Scientist: How does a small protein grip a surface crowded with carboxylates? Our target, a DUF4259 domain-containing protein from Sebaldella, presents acids such as aspartate and glutamate among a few hydrophobic side chains, and covering those charges costs them their water.

The target sequence is: MGAWGVRALDSDEGLDVFDEFTDYCIENDEIKMGDLLEHFKETGFLPEKPEEIDFLYDHTVMVLAELLEEYHKNGKVIINYENDDDEDIEEEITNISFDKENVSFLIEQISDILKPKDEMHETYELWEDSDSFQEWKEHNLVLLKTLKEIKDNL

The starting binder, a 66-residue miniprotein, is: MLRRLMRLFRDPDFLRRFFEEMIDPAGLSPRARARFQRAYDAGKFNSLLGKRLYRRYRRYRRRAAQ

Structure prediction before any mutation:
């Protein structure tokens, strides 16, 4: 299971996604969700075709939802990286933009992840066997509620 | 170090040797290991996957040191 909490960000796969998000933020002056989603397709974090769903791709969606929730609540996301002098840098990202279509994509994907015995999204079955299943499910239901609120206010 | 490593990954022979040396010590779950191995076997292990494997290794080592 490679996870130490119920958030996607509490997992190795989630941290892989967050590392790529951090690289994207370092390389771009503005963070447009549509462009970020295309970047994730280009770098192997989202499928080119819907039938290519994968455990990692589920984590990309869940991480993006968790980051958008953080951004919504705090007006920022915190990233950490090493600069060219090997110094640890903490940076506040305050320039994320997104539209209803972007949020609808996340809502749709997380709804699909939460369907029992969905052969395309194996994440549910893996969590169902854990002691933390109910906490994981509740966490993602709260994310869905938050995403719907964000969408309604756009 | 990551920036220097990414430059070395431009050399396909270095990238191949990196996979062969790092796939076992990176502390990967069976599922994660299989995903990297399939990419390698298919000739699709590239610099981006090298970056991911390196970062997995770094996190594993940091946890083990605590």
């Amino acid at each position: 299971m490679g996870a130490w909490g119920v958030r996607a960000l509490d997992s190795d796969e989630g941290l892989d996604v967050f590392d790529e998000f951090t690289d994207y933020c370092i390389e771009n002056d503005e963070i447009k969700m549509g462009d970020l989603l295309e970047h994730f397709k280009e770098t192997g974090f989202l499928p080119e075709k819907p039938e290519e769903i994968d455990f990692l791709y589920d984590h990309t969606v869940m991480v993006l939802a968790e980051l958008l929730e953080e951004y919504h609540k705090n007006g920022k996301v915190i990233i950490n990286y090493e600069n060219d002098d090997d110094e640890d840098i903490e940076e506040e990202i305050t320039n994320i933009s997104f539209d209803k279509e972007n949020v609808s994509f996340l809502i749709e994907q997380i709804s699909d992840i939460l369907k029992p015995k969905d052969e395309m999204h194996e994440t549910y079955e893996l969590w169902e066997d854990s002691d933390s299943f109910q906490e994981w499910k509740e966490h993602n239901l709260v994310l869905l509620k938050t995403l719907k609120e964000i969408k309604d206010n756009l | 170090m990551l920036r220097r490593l990414m430059r070395l990954f431009r050399d396909p022979d270095f990238l191949r040797r990196f996979f062969e040396e790092m796939i076992d010590p990176a502390g990967l779950s069976p599922r994660a290991r299989a995903r990297f191995q399939r990419a390698y076997d298919a000739g699709k292990f590239n610099s981006l996957l090298g970056k991911r494997l390196y970062r997995r290794y770094r996190r594993y080592r940091r946890r083990a040191a605590q």

Colleague: It offers arginines and a lysine as partners, mostly from helix 4, with others on helices 1 and 3. All the structures and effects here are model predictions, plausible but unverified by measurement.

Scientist: Each candidate is compared with the best design so far, the baseline. Mutations are always in the binder. What's the verdict on L49->Q?

Colleague: Neutral, with predicted binding unchanged, so the baseline stays. Neither side chain at this helix 4 position keeps contact with the target. Elsewhere, binder R52 gains a salt bridge to target D16, while binder R63 leaves target W4.

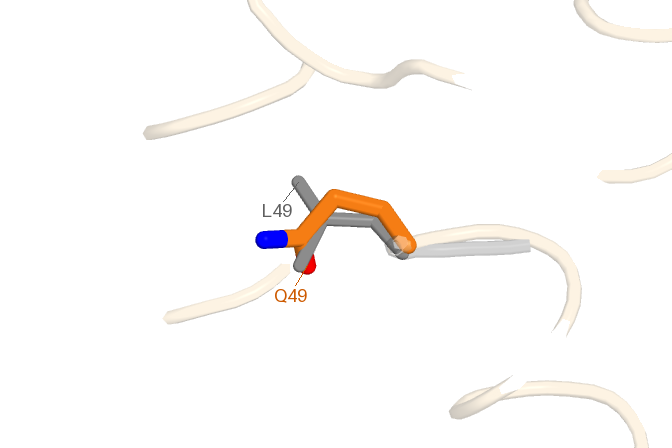
L49->Q, with no target residue near enough to draw; close-ups show old side chains in gray, new ones in orange and target residues in blue. Here and below, any dashes link polar atoms that lie close in one sampled model; the text follows the consensus of the predictions, so the two can differ.

Scientist: Good or bad for binding: L48->Y?

Colleague: Very bad, the model predicts. L48, on helix 4, rests against target T43, and with tyrosine there is no reliable pose. The larger ring may be hard to accommodate in this design.

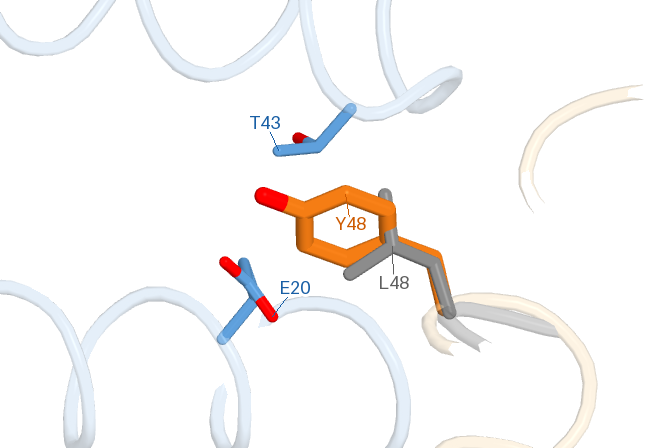
L48->Y with target E20 and T43.

Scientist: Can you tell me whether R59->F improves affinity?

Colleague: No, predicted affinity drops sharply. From helix 4, R59 forms salt bridges with target D12, D16 and D19 and lies against L15. Phenylalanine leaves the docking uncertain, presumably because it cannot compensate those acids.

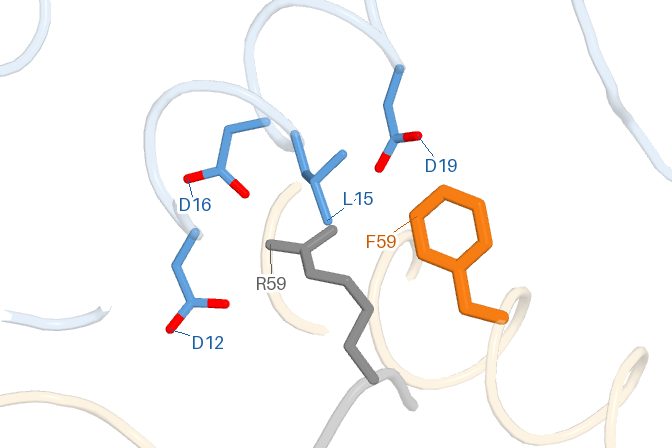
R59->F laid onto the earlier design's pose, with target D12, L15, D16 and D19.

Scientist: Rate R31->K as positive, negative or null for affinity.

Colleague: Strongly negative, by prediction. R31, on helix 3, pairs with target E122 and leans on F55. Lysine keeps the charge, yet the model cannot place the binder with confidence. Arginine's flat guanidinium group may matter, since it can both pack and donate hydrogen bonds.

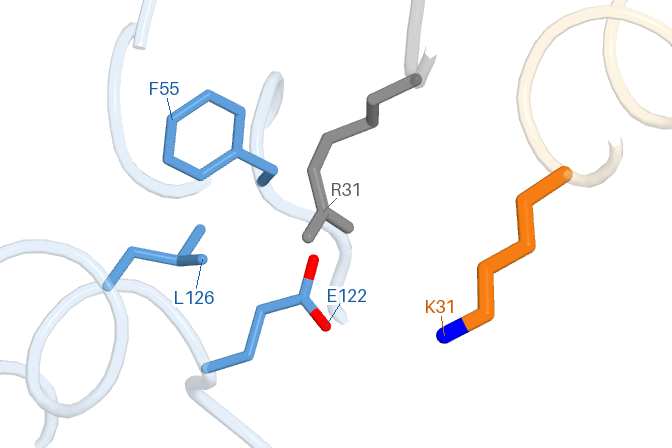
R31->K laid onto the earlier design's pose, with target F55, E122 and L126.

Scientist: Does R59->K strengthen binding?

Colleague: No, modelled binding gets much weaker, with no dependable pose. Lysine's single ammonium group probably cannot span the target's aspartate cluster as arginine does. Given the phenylalanine result too, neither bulk nor charge alone seems sufficient.

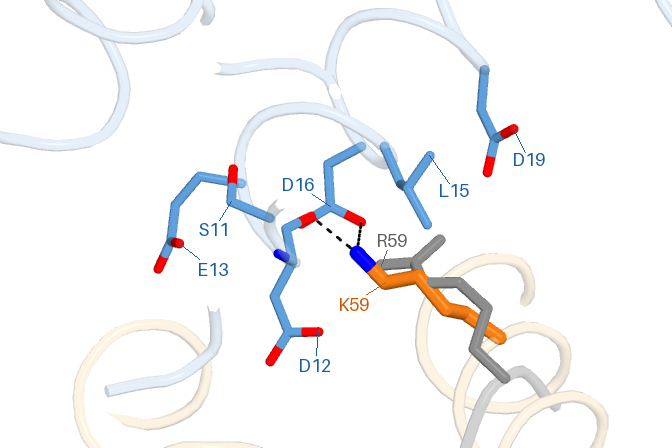
R59->K with nearby target residues, including D12, L15, D16 and D19.

Scientist: Quick question: does S47->P make it bind better?

Colleague: Yes, predicted binding goes up, and this becomes the baseline. Neither residue has a lasting target contact, so contacts don't explain the gain. Proline restricts the backbone and might help set the shape of helix 4.

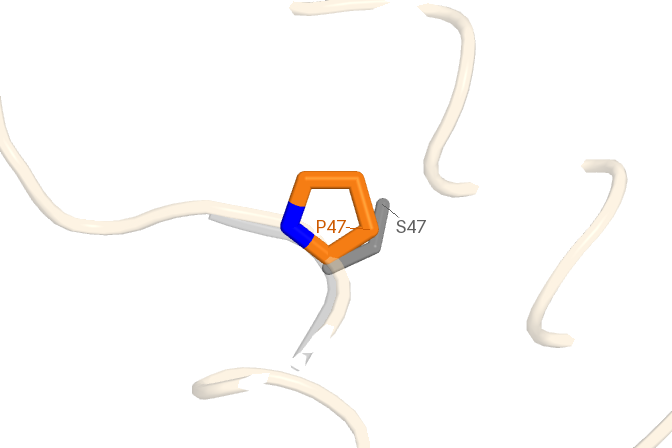
S47->P, with no target residue near enough to draw.

Scientist: With P47 in place, what's the verdict on L48->Y?

Colleague: Neutral. Computed binding is about the same, so leucine stays. Tyrosine now sits against target T43 just as leucine does, which suggests that tolerance for the ring depends on the rest of the binder.

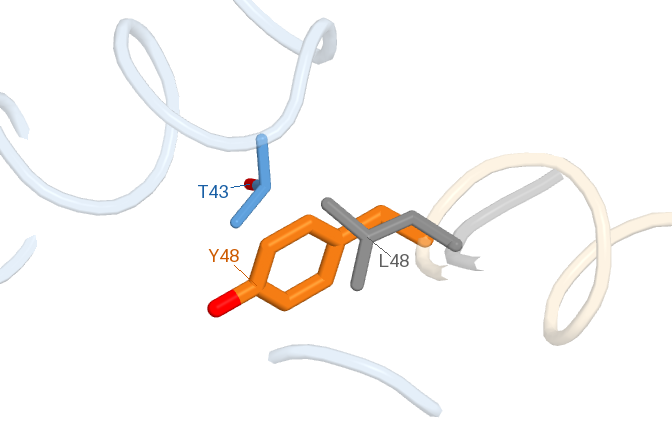
L48->Y in the P47 design, with target T43.

Scientist: Is R3->H good or bad for binding?

Colleague: Neither, in the prediction, and it isn't kept. On helix 1, arginine's salt bridge with target D84 gives way to a histidine that hydrogen-bonds to and packs against the same residue. A polar partner seems adequate there.

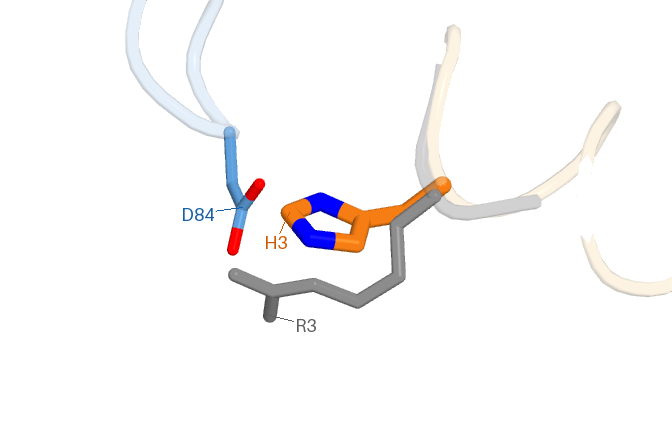
R3->H with target D84.

Scientist: Can you tell me whether R58->L improves affinity?

Colleague: No, predicted affinity is steady, and the baseline stands. In this design R58, on helix 4, forms a salt bridge with target E82. Leucine loses it, and binder R62 loses its own bridge to E82, so these pairings appear dispensable.

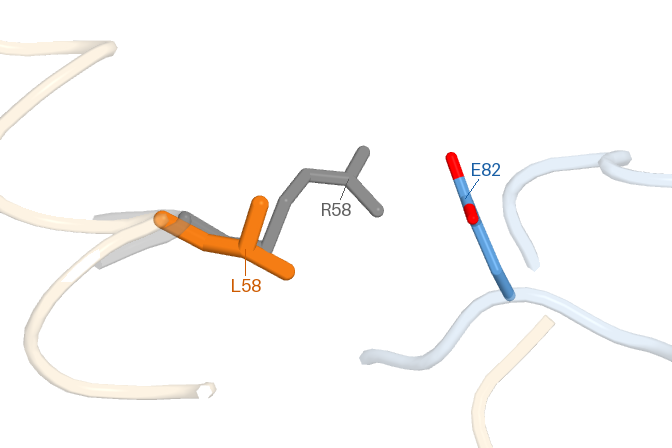
R58->L with target E82.

Scientist: How would you rate R58->H for affinity?

Colleague: Negative, according to the model. Histidine only grazes target E82. The lost bridge can't be the whole explanation, since leucine loses it without penalty. Histidine's lower helix propensity is one possible cause.

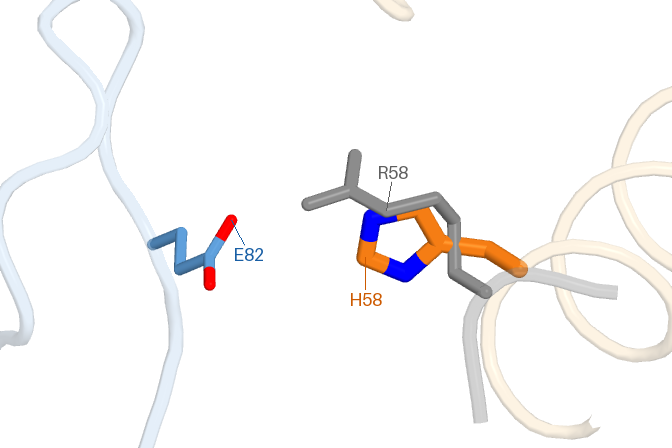
R58->H with target E82.

Scientist: Does R35->G strengthen binding?

Colleague: No, it is expected to weaken it. R35, on helix 3, pairs with target D54 and packs against L56. Glycine has no side chain to do either, and may also loosen the helix.

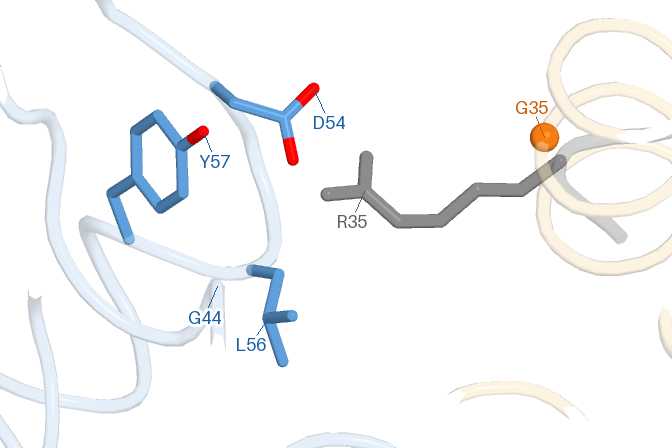
R35->G with target G44, D54, L56 and Y57.

Scientist: Does K51->S/R52->S make it bind better?

Colleague: No, it binds far worse in the model, with no convincing pose. On helix 4, K51 bridges target E20 and D23, while R52 lies against D16 and F45. Two serines give up both charge and reach, though we can't tell which mutation costs more.

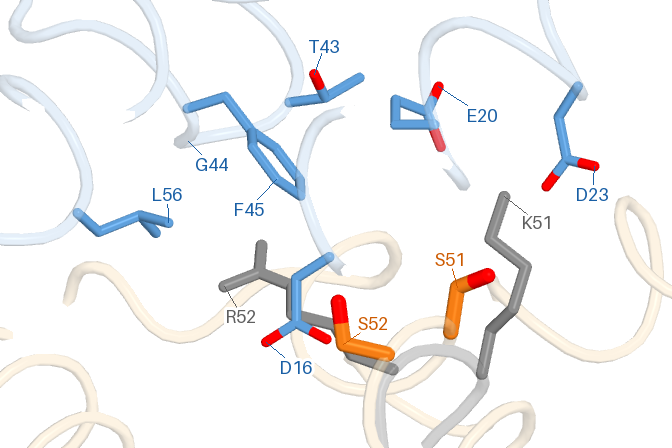
K51->S/R52->S with nearby target residues, including D16, E20, D23 and F45.

Scientist: What's the verdict on S29->D?

Colleague: Favourable: predicted binding improves, and D29 joins P47 in the baseline. The serine in this loop has no steady target contact, whereas aspartate comes close to target D12 and E13. Like charges should repel, so the contacts don't account for it. Aspartate might stabilize the start of helix 3.

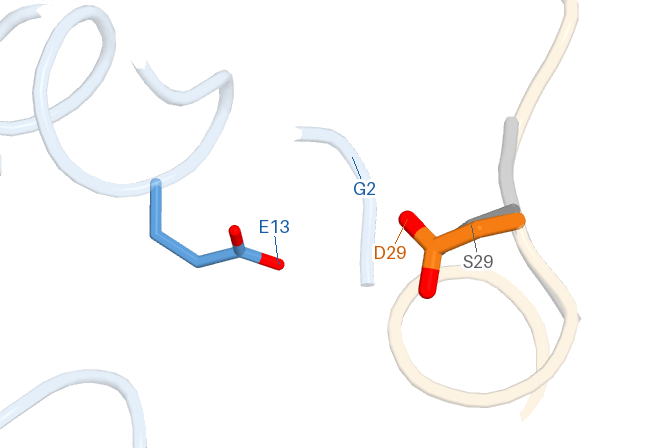
S29->D with target G2 and E13.

Scientist: Good or bad for binding: R35->N/L48->I?

Colleague: Very bad, by prediction, and the binder's placement becomes uncertain. Asparagine lacks the charge and length R35 uses at target D54 and L56, and beta-branched isoleucine may fit differently against T43. Either could be responsible.

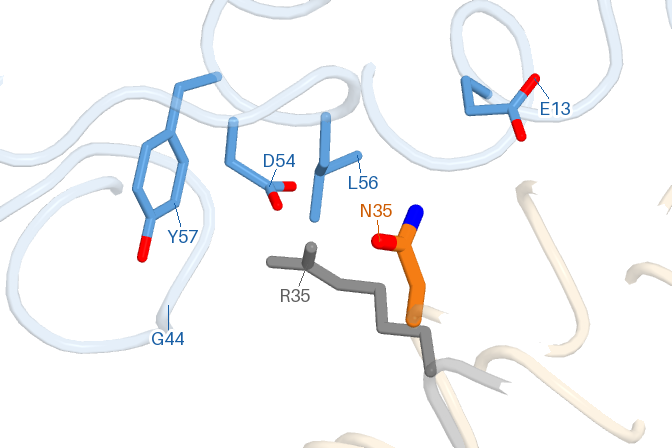
R35->N with nearby target residues, including E13, D54 and L56.

Scientist: With both P47 and D29 present, does L48->Y improve affinity?

Colleague: No, computed affinity drops. Tyrosine meets target T43 as leucine does and gains no new partner. The contacts leave the decline unexplained.

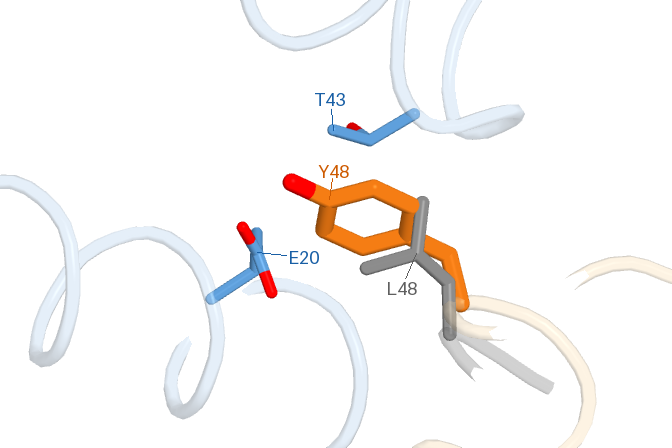
L48->Y in the D29 and P47 design, with target E20 and T43.

Scientist: Rate D29->A/R31->K for affinity.

Colleague: Strongly negative, the model says, with no trustworthy pose. Alanine removes the like charge near target D12 and E13, while lysine replaces an arginine touching F55, L126 and E122. R31->K is very damaging alone in the starting design, so it is the likelier cause, but losing D29 may contribute.

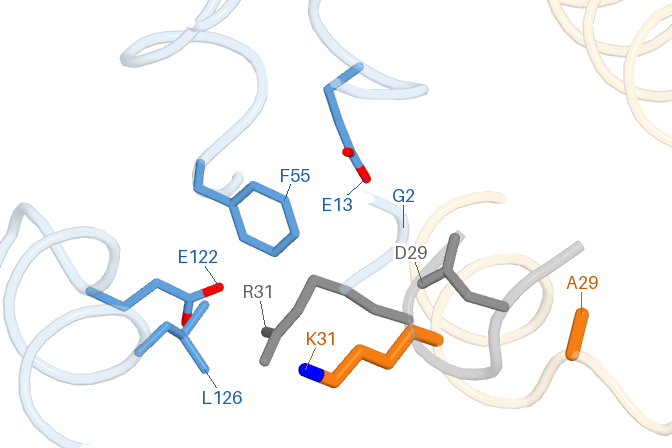
D29->A/R31->K with target G2, E13, F55, E122 and L126.

Scientist: Does R31->A/L48->Y strengthen binding?

Colleague: No, predicted binding gets much weaker. Y48 keeps target T43, but alanine loses all of R31's contacts. Binder R35 moves from target D54 and L56 to E13, F55 and E122, and binder D29 is no longer near E13. Tyrosine alone costs less on this baseline, so losing R31 probably deepens the drop, even with R35 taking over some of its partners.

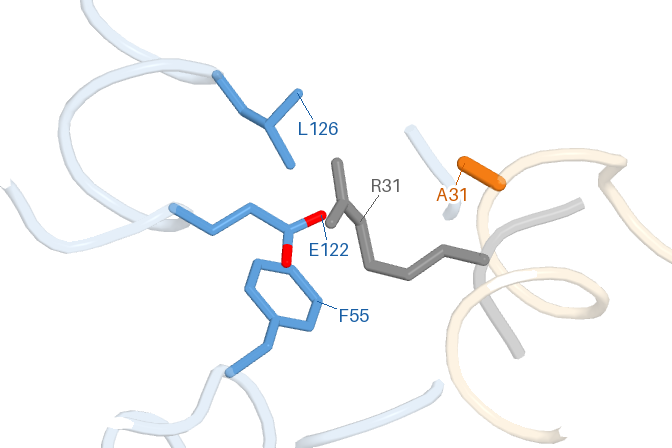
R31->A with target F55, E122 and L126.

Scientist: Does P25->I/L48->Y make it bind better?

Colleague: Yes, modelled binding goes up, and both mutations enter the baseline. Loop position 25 has no steady target contact before or after, while Y48 now lies against target E20 as well as T43. Binder R35 trades target D54 for bridges to E13 and E122 and packing on F55. Binder R31 leaves F55 but keeps E122, and binder D29 is no longer close to target D12.

Scientist: Which mutation deserves the credit?

Colleague: Tyrosine alone is unfavourable on the same baseline, so I25 makes the difference in its company, perhaps by letting the loop adjust. We have no candidate showing I25 alone.

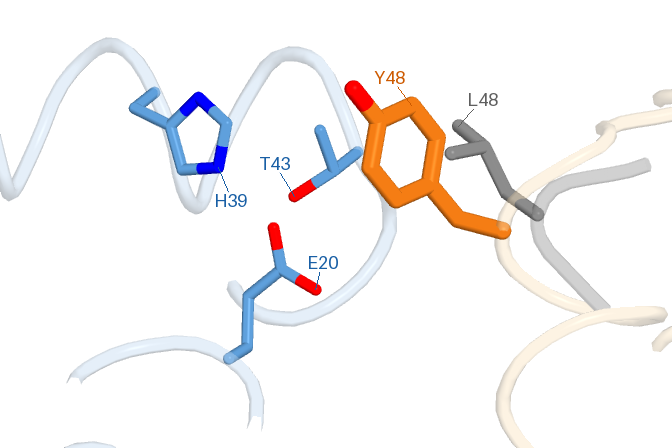
L48->Y in the P25->I/L48->Y candidate, with target E20, H39 and T43.

Scientist: What's the verdict on R35->Y?

Colleague: Very unfavourable, with much weaker predicted binding. Arginine's bridges to target E13 and E122 and its packing on F55 are replaced by a ring against L56. Binder R31 regains F55, but Y48 loses target E20. Hydrophobic contact seems a poor substitute for a long cation between two acids.

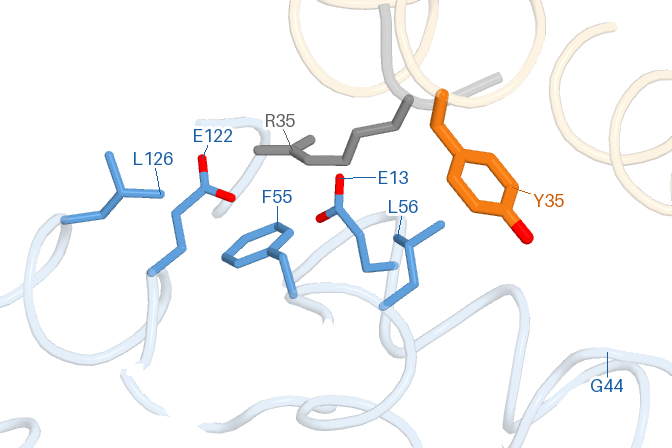
R35->Y with nearby target residues, including E13, F55, L56 and E122.

Scientist: Which design comes out best overall?

Colleague: The one carrying P25->I/S29->D/S47->P/L48->Y. It is predicted to bind far better than the start, with a confidently modelled interface.

Its sequence is: MLRRLMRLFRDPDFLRRFFEEMIDIAGLDPRARARFQRAYDAGKFNPYLGKRLYRRYRRYRRRAAQ

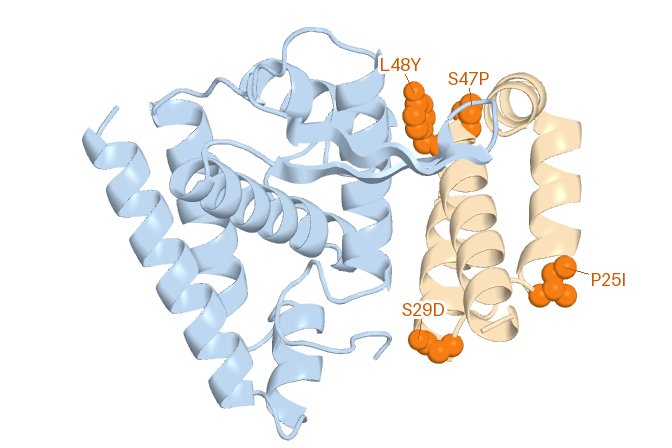
The final complex, with the target in pale blue, the binder in pale orange and side chains that differ from the start as orange spheres.

Scientist: So what does this target want from a binder?

Colleague: The predictions favor arginines that pair with acids while lying against hydrophobic neighbours. Binder R59 serves target D12, D16, D19 and L15; R31 serves E122 and L126; and R35 serves E13, E122 and F55. Binder K51 and R52 matter at least as a pair, covering target E20, D23, D16, F45 and L56. Binder R55, R56 and R63 extend the charged face, though no mutation tests them.

The binder's edges are more forgiving: position 3 accepts histidine, and 58 accepts leucine, though not histidine. Position 48 supplies packing against target T43, with tyrosine favored only alongside I25. Proline at 47 and aspartate at 29 help without any evident attractive contact, so backbone shape deserves attention too. The predictions argue against lysine at 31 or 59, aromatic rings at 35 or 59, and trimming the central basic side chains to small neutral ones.